The target is a bacterial PTS EIIB type-2 domain-containing protein.

Target sequence: MTKKILIVCGNGLGSSFMVEMNIKKVLAEMGLEMEVSHTDLTSAKGEVADLYIGDKSIVENLEDGKKNIQGLVNMMSKKDLQTAIEKGFDL

Starting nanobody, numbered sequentially along its chain: DVQLVESGGGLVQPGGSLRLSCAASGFTGPIEIMSWFRQAPGKEREFIGAIFVDTGITYYADSEKGRFTISRDNSKNTLYLQMNSLRPEDTAVYYCAALQTDPENGDFWVLYWGQGTLVTVSS

Predicted starting complex, target first:
């Protein structure tokens, strides 16, 4: 079963695709194959994913006690992104 | 000094084609991802597509409908954007971007931008 990462973005589709590319790069370096897509906050509330990643100030609004959420302060931190994926999937 | 220099922009009629180039220089290590973006007047910068430098795999925005093709020449460290069937709504400044692991702090990426090249599609 392929795991799904959902990137939750606030504004600007350009930044959403960039974060998606960064996550795909990290996954490749970790030797992992996963489905990666992005969406806005409103749509994310109703969309199913194995891990919800995004800017901490945005994804904290998804907290419902059920969703697997990892919020980042700096989406350009390779280390923090890798840590979030590891923590989210218990690796 | 790191530089990304776009070229090939200009005035073209609807239905025409244009090939943009982005020459990368001054990088002290390998570039990981190269991308094309564009920004039309009064709009946010829009992702067009990217290439993963190590594998050559390309990725395009869902809104892109197959009129644009990204390629790269490793020997010249040059990124290309082939644009076909151009329309007035393609009028924008086109930007090249490069993502690299920060040579001063390997925990981070750095994103570099070119200055842009103007494409005008006029009917």
């Amino acid at each position: 079963m392929t795991k799904k990462i959902l990137i939750v973005c606030g504004n600007g589709l350009g930044s959403s695709f960039m974060v998606e590319m960064n996550i795909k790069k990290v996954l490749a370096e970790m030797g992992l194959e996963m489905e990666v897509s992005h969406t806005d906050l409103t749509s994310a509330k109703g969309e199913v994913a194995d891990l919800y990643i995004g800017d901490k100030s945005i994804v904290e609004n998804l907290e419902d006690g059920k969703k697997n959420i990892q919020g980042l302060v700096n989406m350009m931190s390779k280390k923090d992104l890798q840590t979030a994926i590891e923590k989210g999937f218990d690796l | 000094d790191v530089q990304l220099v776009e070229s090939g922009g200009g005035l073209v009629q609807p239905g025409g084609s244009l090939r943009l180039s982005c020459a990368a220089s001054g990088f002290t290590g390998p570039i990981e991802i190269m991308s094309w973006f564009r920004q039309a007047p009064g709009k946010e910068r829009e992702f067009i597509g990217a290439i993963f430098v190590d594998t050559g795999i390309t990725y395009y925005a869902d809104s892109e409908k197959g009129r644009f093709t990204i390629s790269r020449d490793n020997s010249k460290n040059t990124l290309y954007l082939q644009m076909n069937s151009l329309r007035p709504e393609d009028t924008a400044v086109y930007y090249c971007a490069a993502l690299q692991t920060d040579p001063e702090n390997g925990d981070f990426w750095v994103l570099y931008w070119g200055q842009g090249t103007l494409v005008t599609v006029s009917s």

All structures and effects described here are model predictions, and none has been checked by experiment.

The first candidate is T101D+G106P+F108E, all in CDR3, and computed binding goes down. Asp101 turns a hydrogen bond with the target's Lys78 into a salt bridge, while Pro106, like the glycine, only grazes that lysine. Glu108 keeps the packing against target Ser77 and adds a hydrogen bond to target Asn74. These local gains do not explain the decline, though the binder's CDR2 loses some contact with target Glu20 and Lys24. The starting design remains the reference, the best so far, on which each candidate is built and against which it is judged.

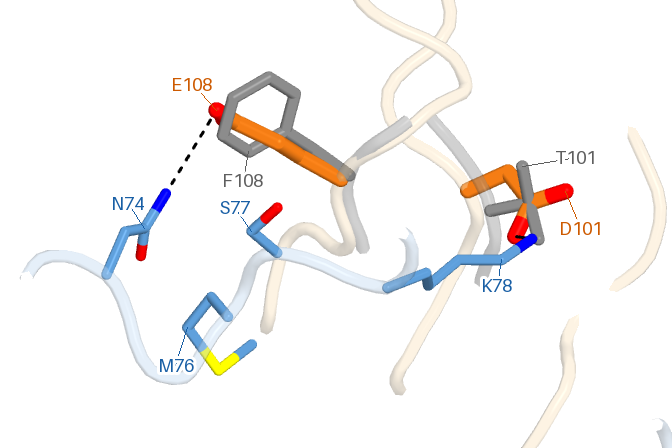
F108E and T101D, with old side chains in gray, new ones in orange, and target Asn74, Met76, Ser77 and Lys78 in blue. The close-ups each come from a single predicted structure, whose polar contacts are dashed; the discussion ignores those that don't recur across predictions.

With F52L+W109V+L111Q, predicted affinity falls sharply. In the reference, CDR2's Phe52 rests against target Met21 and Lys24. In CDR3, Trp109 reaches target Asn22, Val26, Met76, Lys78 and Leu81, and Leu111 covers target Met18. The candidate has no reliable modelled placement. Shrinking aromatic side chains while making a hydrophobic one polar may remove too much nonpolar surface, but no single replacement can be blamed.

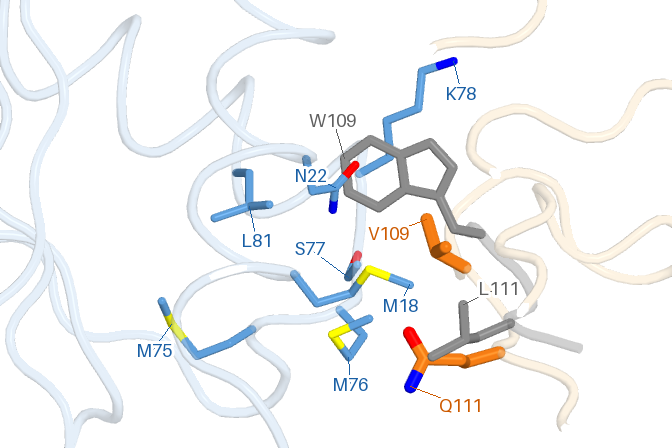
W109V and L111Q, with target residues including Met18, Asn22, Met76 and Lys78.

F52M+D107Y+F108L comes out behind in the prediction. Tyr107 preserves the backbone hydrogen bonds to target Lys78 and Lys79, and Leu108 still lies against target Ser77. Met52 keeps contact with target Lys24 but exchanges Met21 for Lys25, while the binder's Tyr59 loses its hold on target Phe17 and Glu20. The cost may lie in this rearrangement of CDR2.

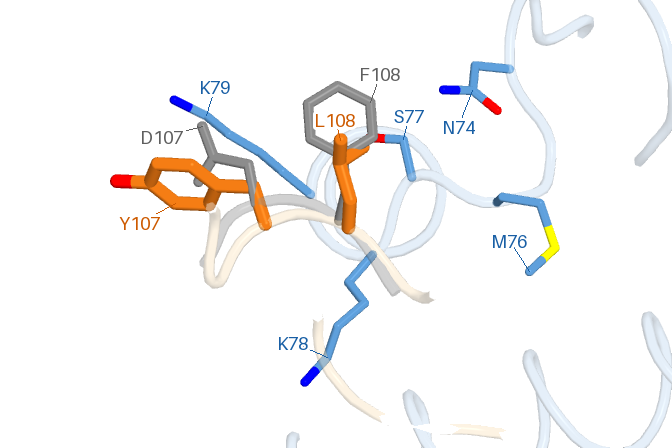
D107Y and F108L beside target Ser77, Lys78 and Lys79.

For D102S+D107W+F108E, predicted affinity rises. Binder position 102 has no lasting target contact before or after. Trp107 retains the backbone bond to target Lys78 but lets go of Lys79, and Glu108 again hydrogen-bonds to target Asn74, suggesting that a polar side chain suits this loop. The binder's Ile33, Phe47 and Tyr59 gain contacts with target Lys25, Met21 and Lys24, respectively. The credit cannot be divided, and all three replacements enter the reference.

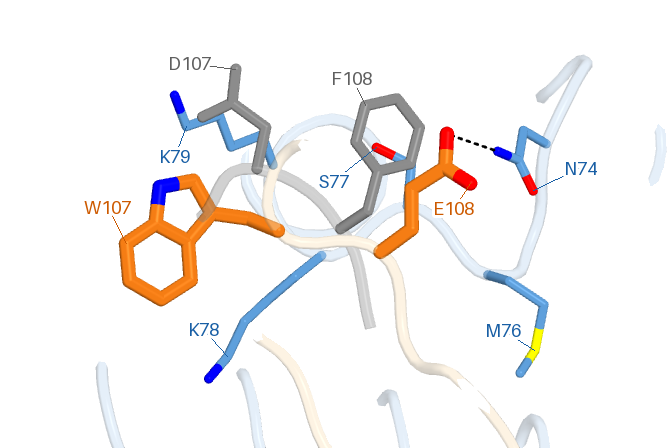
D107W and F108E beside target Asn74, Ser77, Lys78 and Lys79.

L99I+N105D+E108A is expected to hurt badly. Ile99 touches target Met18 as the leucine does, and binder position 105 stays without a steady partner. Ala108 is too short to reproduce the glutamate's hydrogen bond to target Asn74 or its packing against Ser77. The salt bridge from CDR1's Glu32 to target Lys78 also disappears, and these polar losses plausibly contribute.

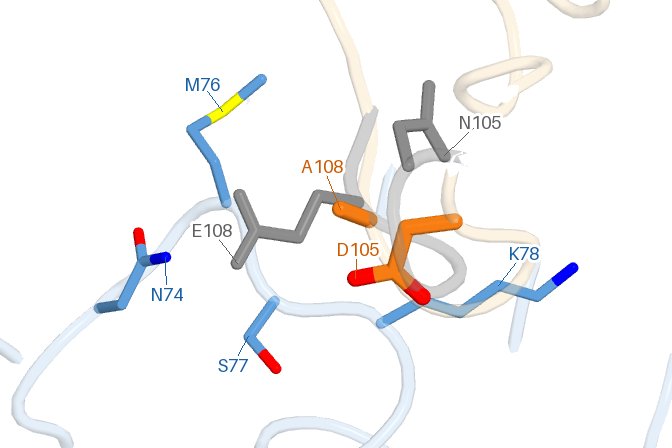
E108A and N105D, with target Asn74, Met76, Ser77 and Lys78.

The next candidate, Y59Q+L99D+L111D, sends computed binding far down. In the reference, both leucines contact target Met18, and the binder's Tyr59 lies against target Met21 and Lys24. No dependable complex is predicted for the candidate. Burying carboxylates beside a methionine would strip them of water without offering a countercharge, a likely penalty, although losing the tyrosine ring may add to it.

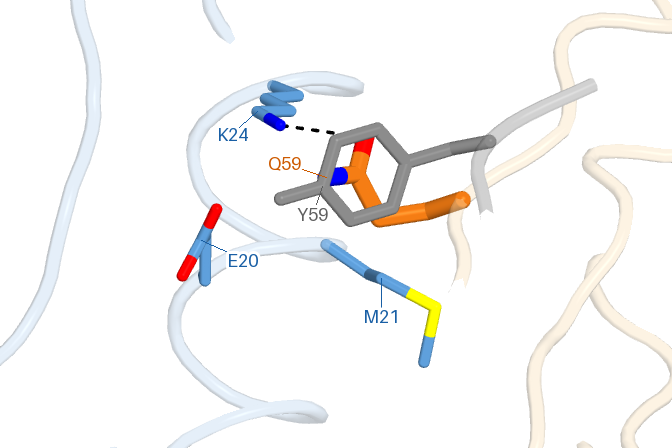
Y59Q beside target Glu20, Met21 and Lys24.

E104D alone is predicted to be very harmful. The replacement shortens a CDR3 side chain by one methylene and keeps its charge. Neither version holds a steady target contact, so direct interactions do not explain the result. The binder's Ile33 and Trp109 lose target Lys25, and its Leu99 loses target Met18, which may reflect a change in loop shape.

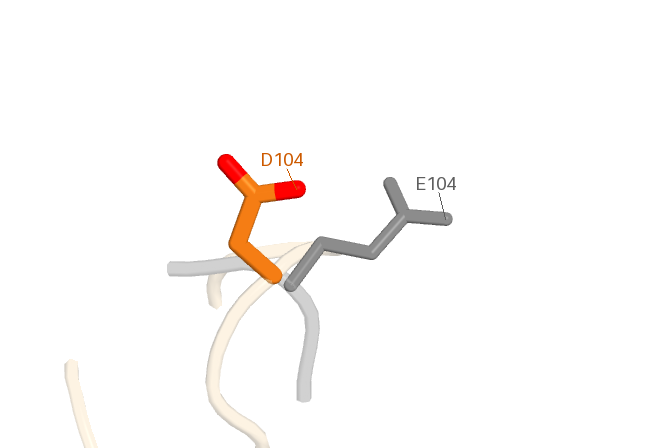
E104D, with no target residue near enough to be drawn.

W109V, now on its own, is predicted to be harmless, with no clear gain. Valine keeps the backbone hydrogen bond to target Met76 and the packing against Met76 and Lys78, while giving up the indole's reach to target Asn22, Lys25, Val26 and Leu81. New contacts elsewhere, including a salt bridge from binder Glu32 to target Lys25, may compensate. The large ring appears dispensable in this setting, but the reference keeps it.

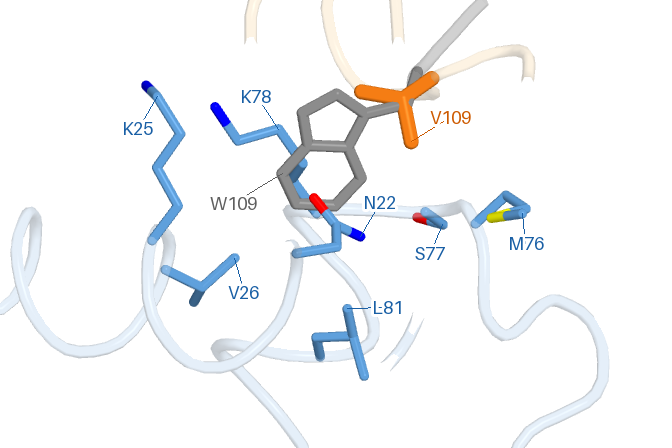
W109V among target Asn22, Lys25, Val26, Met76, Lys78 and Leu81.

I33S+F52Y+W109L comes out far behind in the prediction. The reference uses CDR1's Ile33 to cover target Met21 and Lys25, and its own Phe52 to cover target Lys24 and Lys25. The candidate cannot be placed with confidence, so its contacts are unknown. Since valine is tolerated at binder position 109, suspicion leans toward the small polar serine or the added tyrosine hydroxyl, though leucine need not behave like valine.

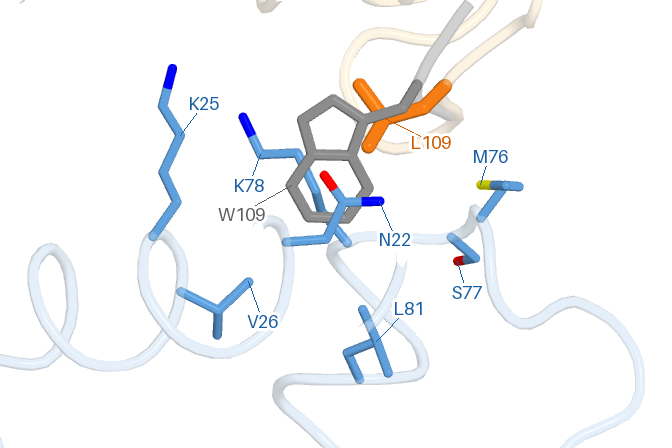
W109L among target Asn22, Lys25, Val26, Met76, Lys78 and Leu81.

A97G leaves computed binding about level. Ala97, at the base of CDR3, only brushes target Met18, and glycine makes no lasting contact. The methyl group seems to contribute little, and the reference retains alanine.

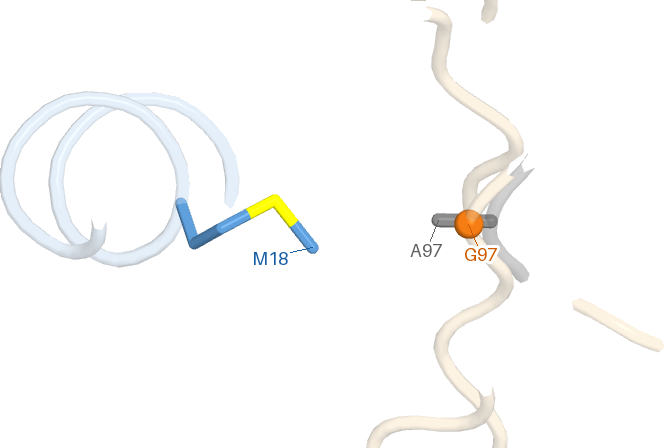
A97G near target Met18.

With L99Q+Q100A+V110T, computed binding goes up. Where Leu99 leans on target Met18, Gln99 hydrogen-bonds to target Asn22 and lies against Met76. A neutral amide plausibly suits a spot where a polar group sits among methionines. Binder positions 100 and 110 have no steady target contact, but could act through the loop, whose Glu108 switches its hydrogen bonding from target Asn74 to Ser77 and the nearby backbone. The whole set is carried into the reference.

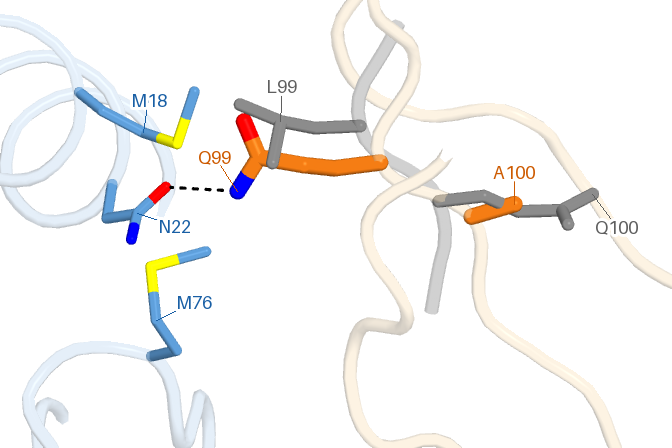
L99Q and Q100A, with target Met18, Asn22 and Met76.

E32N makes predicted affinity fall steeply. The binder's Glu32 forms a salt bridge with target Lys78 despite sitting near the like charge of target Glu29. Asparagine removes both attraction and repulsion, and merely skims target Lys25. Neighboring packing also shifts, but the salt bridge appears to be worth considerably more than the repulsion costs.

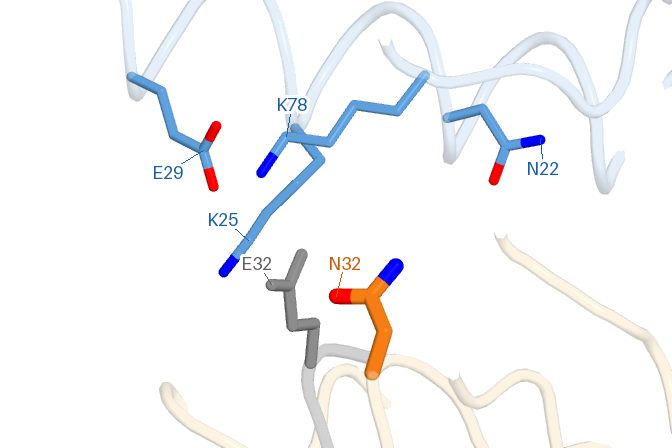
E32N beside target Asn22, Lys25, Glu29 and Lys78.

G106P, this time alone, is expected to help. Glycine's backbone hydrogen bond to target Lys79 goes, and proline hardly meets the target. Next door, however, binder Trp107 gains backbone bonds to target Lys78 and Lys79 and packs against Lys79, while binder Glu108 gives up its hydrogen bonds to that stretch. Proline may restrict CDR3 to a shape that favors this pairing. It joins the reference, and its presence in the unsuccessful first candidate shows how little a combined result says about one member.

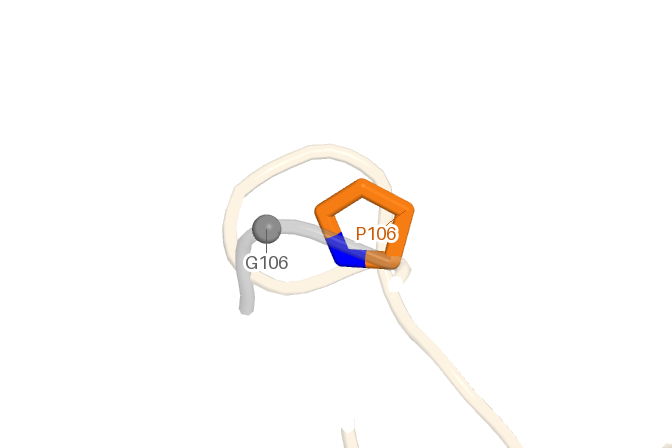
G106P, with no target residue near enough to be drawn.

Y59D comes out about even in the prediction. Aspartate still touches target Met21 and replaces packing against target Lys24 with a salt bridge, but it also brings a negative charge close to target Glu20. These effects may cancel, and tyrosine stays in the reference.

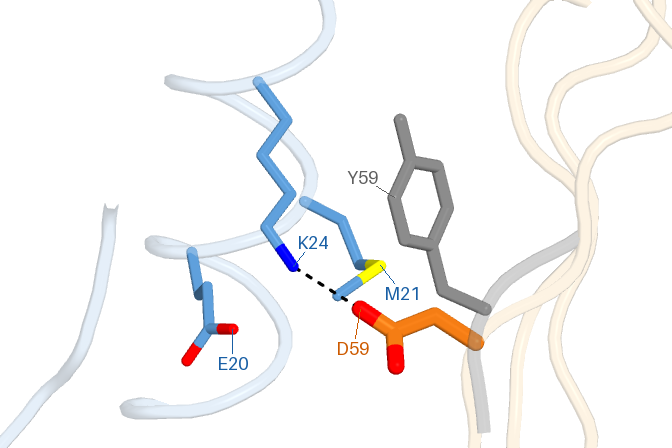
Y59D beside target Glu20, Met21 and Lys24.

Y59I+W107N+W109Q is predicted to be strongly harmful. Ile59 keeps the tyrosine's contacts with target Met21 and Lys24. Asn107, however, loses the backbone bonds to target Lys78 and Lys79, and Gln109 trades broad packing and the backbone bond to target Met76 for a hydrogen bond to target Asn22. The binder shifts on the target, probably because CDR3 no longer anchors it to this loop.

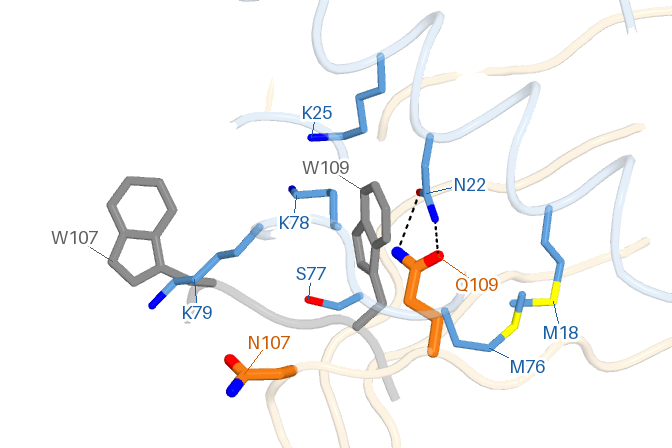
W109Q and W107N, with target residues including Asn22, Met76, Lys78 and Lys79.

For I33L+Y59R+L111I, computed binding goes down. Leu33 contacts target Met18 and Met21 in place of Lys25. Arg59 forms a salbridge-type ion pair with target Glu20 but approaches the positive Lys24, mirroring aspartate's compromise. Ile111 only skims target Met18, which the leucine covers. Altered branching at binder positions 33 and 111 may spoil the fit, though the arginine's share is unresolved, and the reference stands.

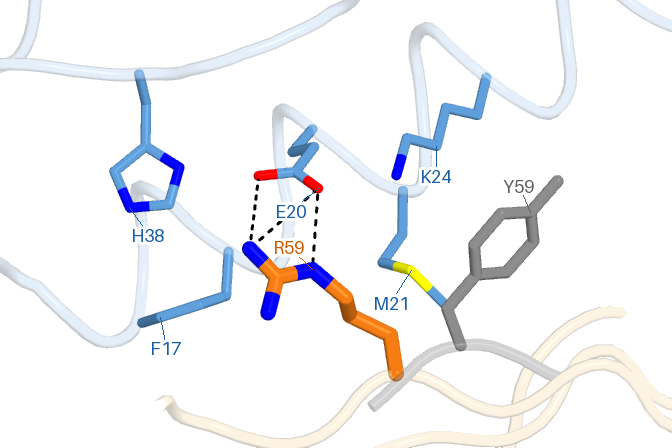
Y59R among target Phe17, Glu20, Met21, Lys24 and His38.

The best design overall carries L99Q+Q100A+D102S+G106P+D107W+F108E+V110T, all in CDR3. It comes out far ahead of the start in the prediction, with a confidently modelled interface.

Final sequence: DVQLVESGGGLVQPGGSLRLSCAASGFTGPIEIMSWFRQAPGKEREFIGAIFVDTGITYYADSEKGRFTISRDNSKNTLYLQMNSLRPEDTAVYYCAAQATSPENPWEWTLYWGQGTLVTVSS

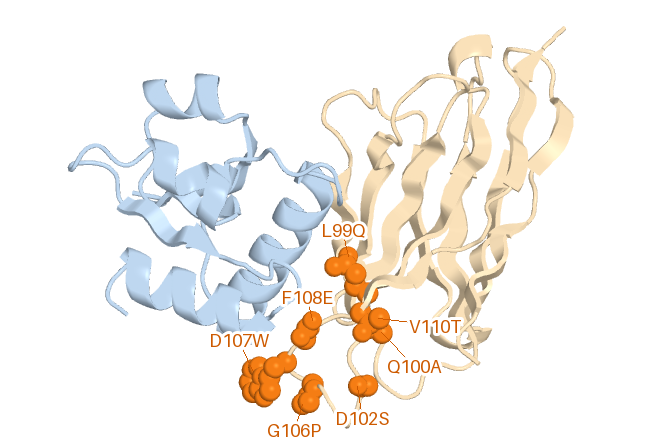
The whole final complex, with the target in pale blue, the binder in pale orange and side chains that differ from the start as orange spheres.

The predictions favor a binder that covers the target's helical face from Phe17 to Lys25 with mostly nonpolar side chains. The binder's Phe37, Leu111 and Trp113 surround target Met18, while its Phe47, Ala50 and Ala61 cover target Phe17 and Met21. Binder Ile33 and Phe52 lie along the face's lysines, and binder position 59 accepts tyrosine or aspartate. The favored polar groups have specific partners: binder Glu32 with target Lys78, binder Asp54 with target Lys25, binder Gln99 with target Asn22, and binder Glu108 with target Asn74.

They also favor a CDR3 that pairs its backbone with the target's Met76 to Lys79 stretch, with proline at binder position 106, tryptophan at 107 and a hydrophobic residue, tryptophan or valine, at 109. They argue against removing the charge of binder Glu32 or shortening binder Glu104, even though the latter has no steady target contact. On the weaker evidence of combined replacements, they also discourage acids facing target Met18, amides at both binder positions 107 and 109, and thinning several hydrophobic contacts at once.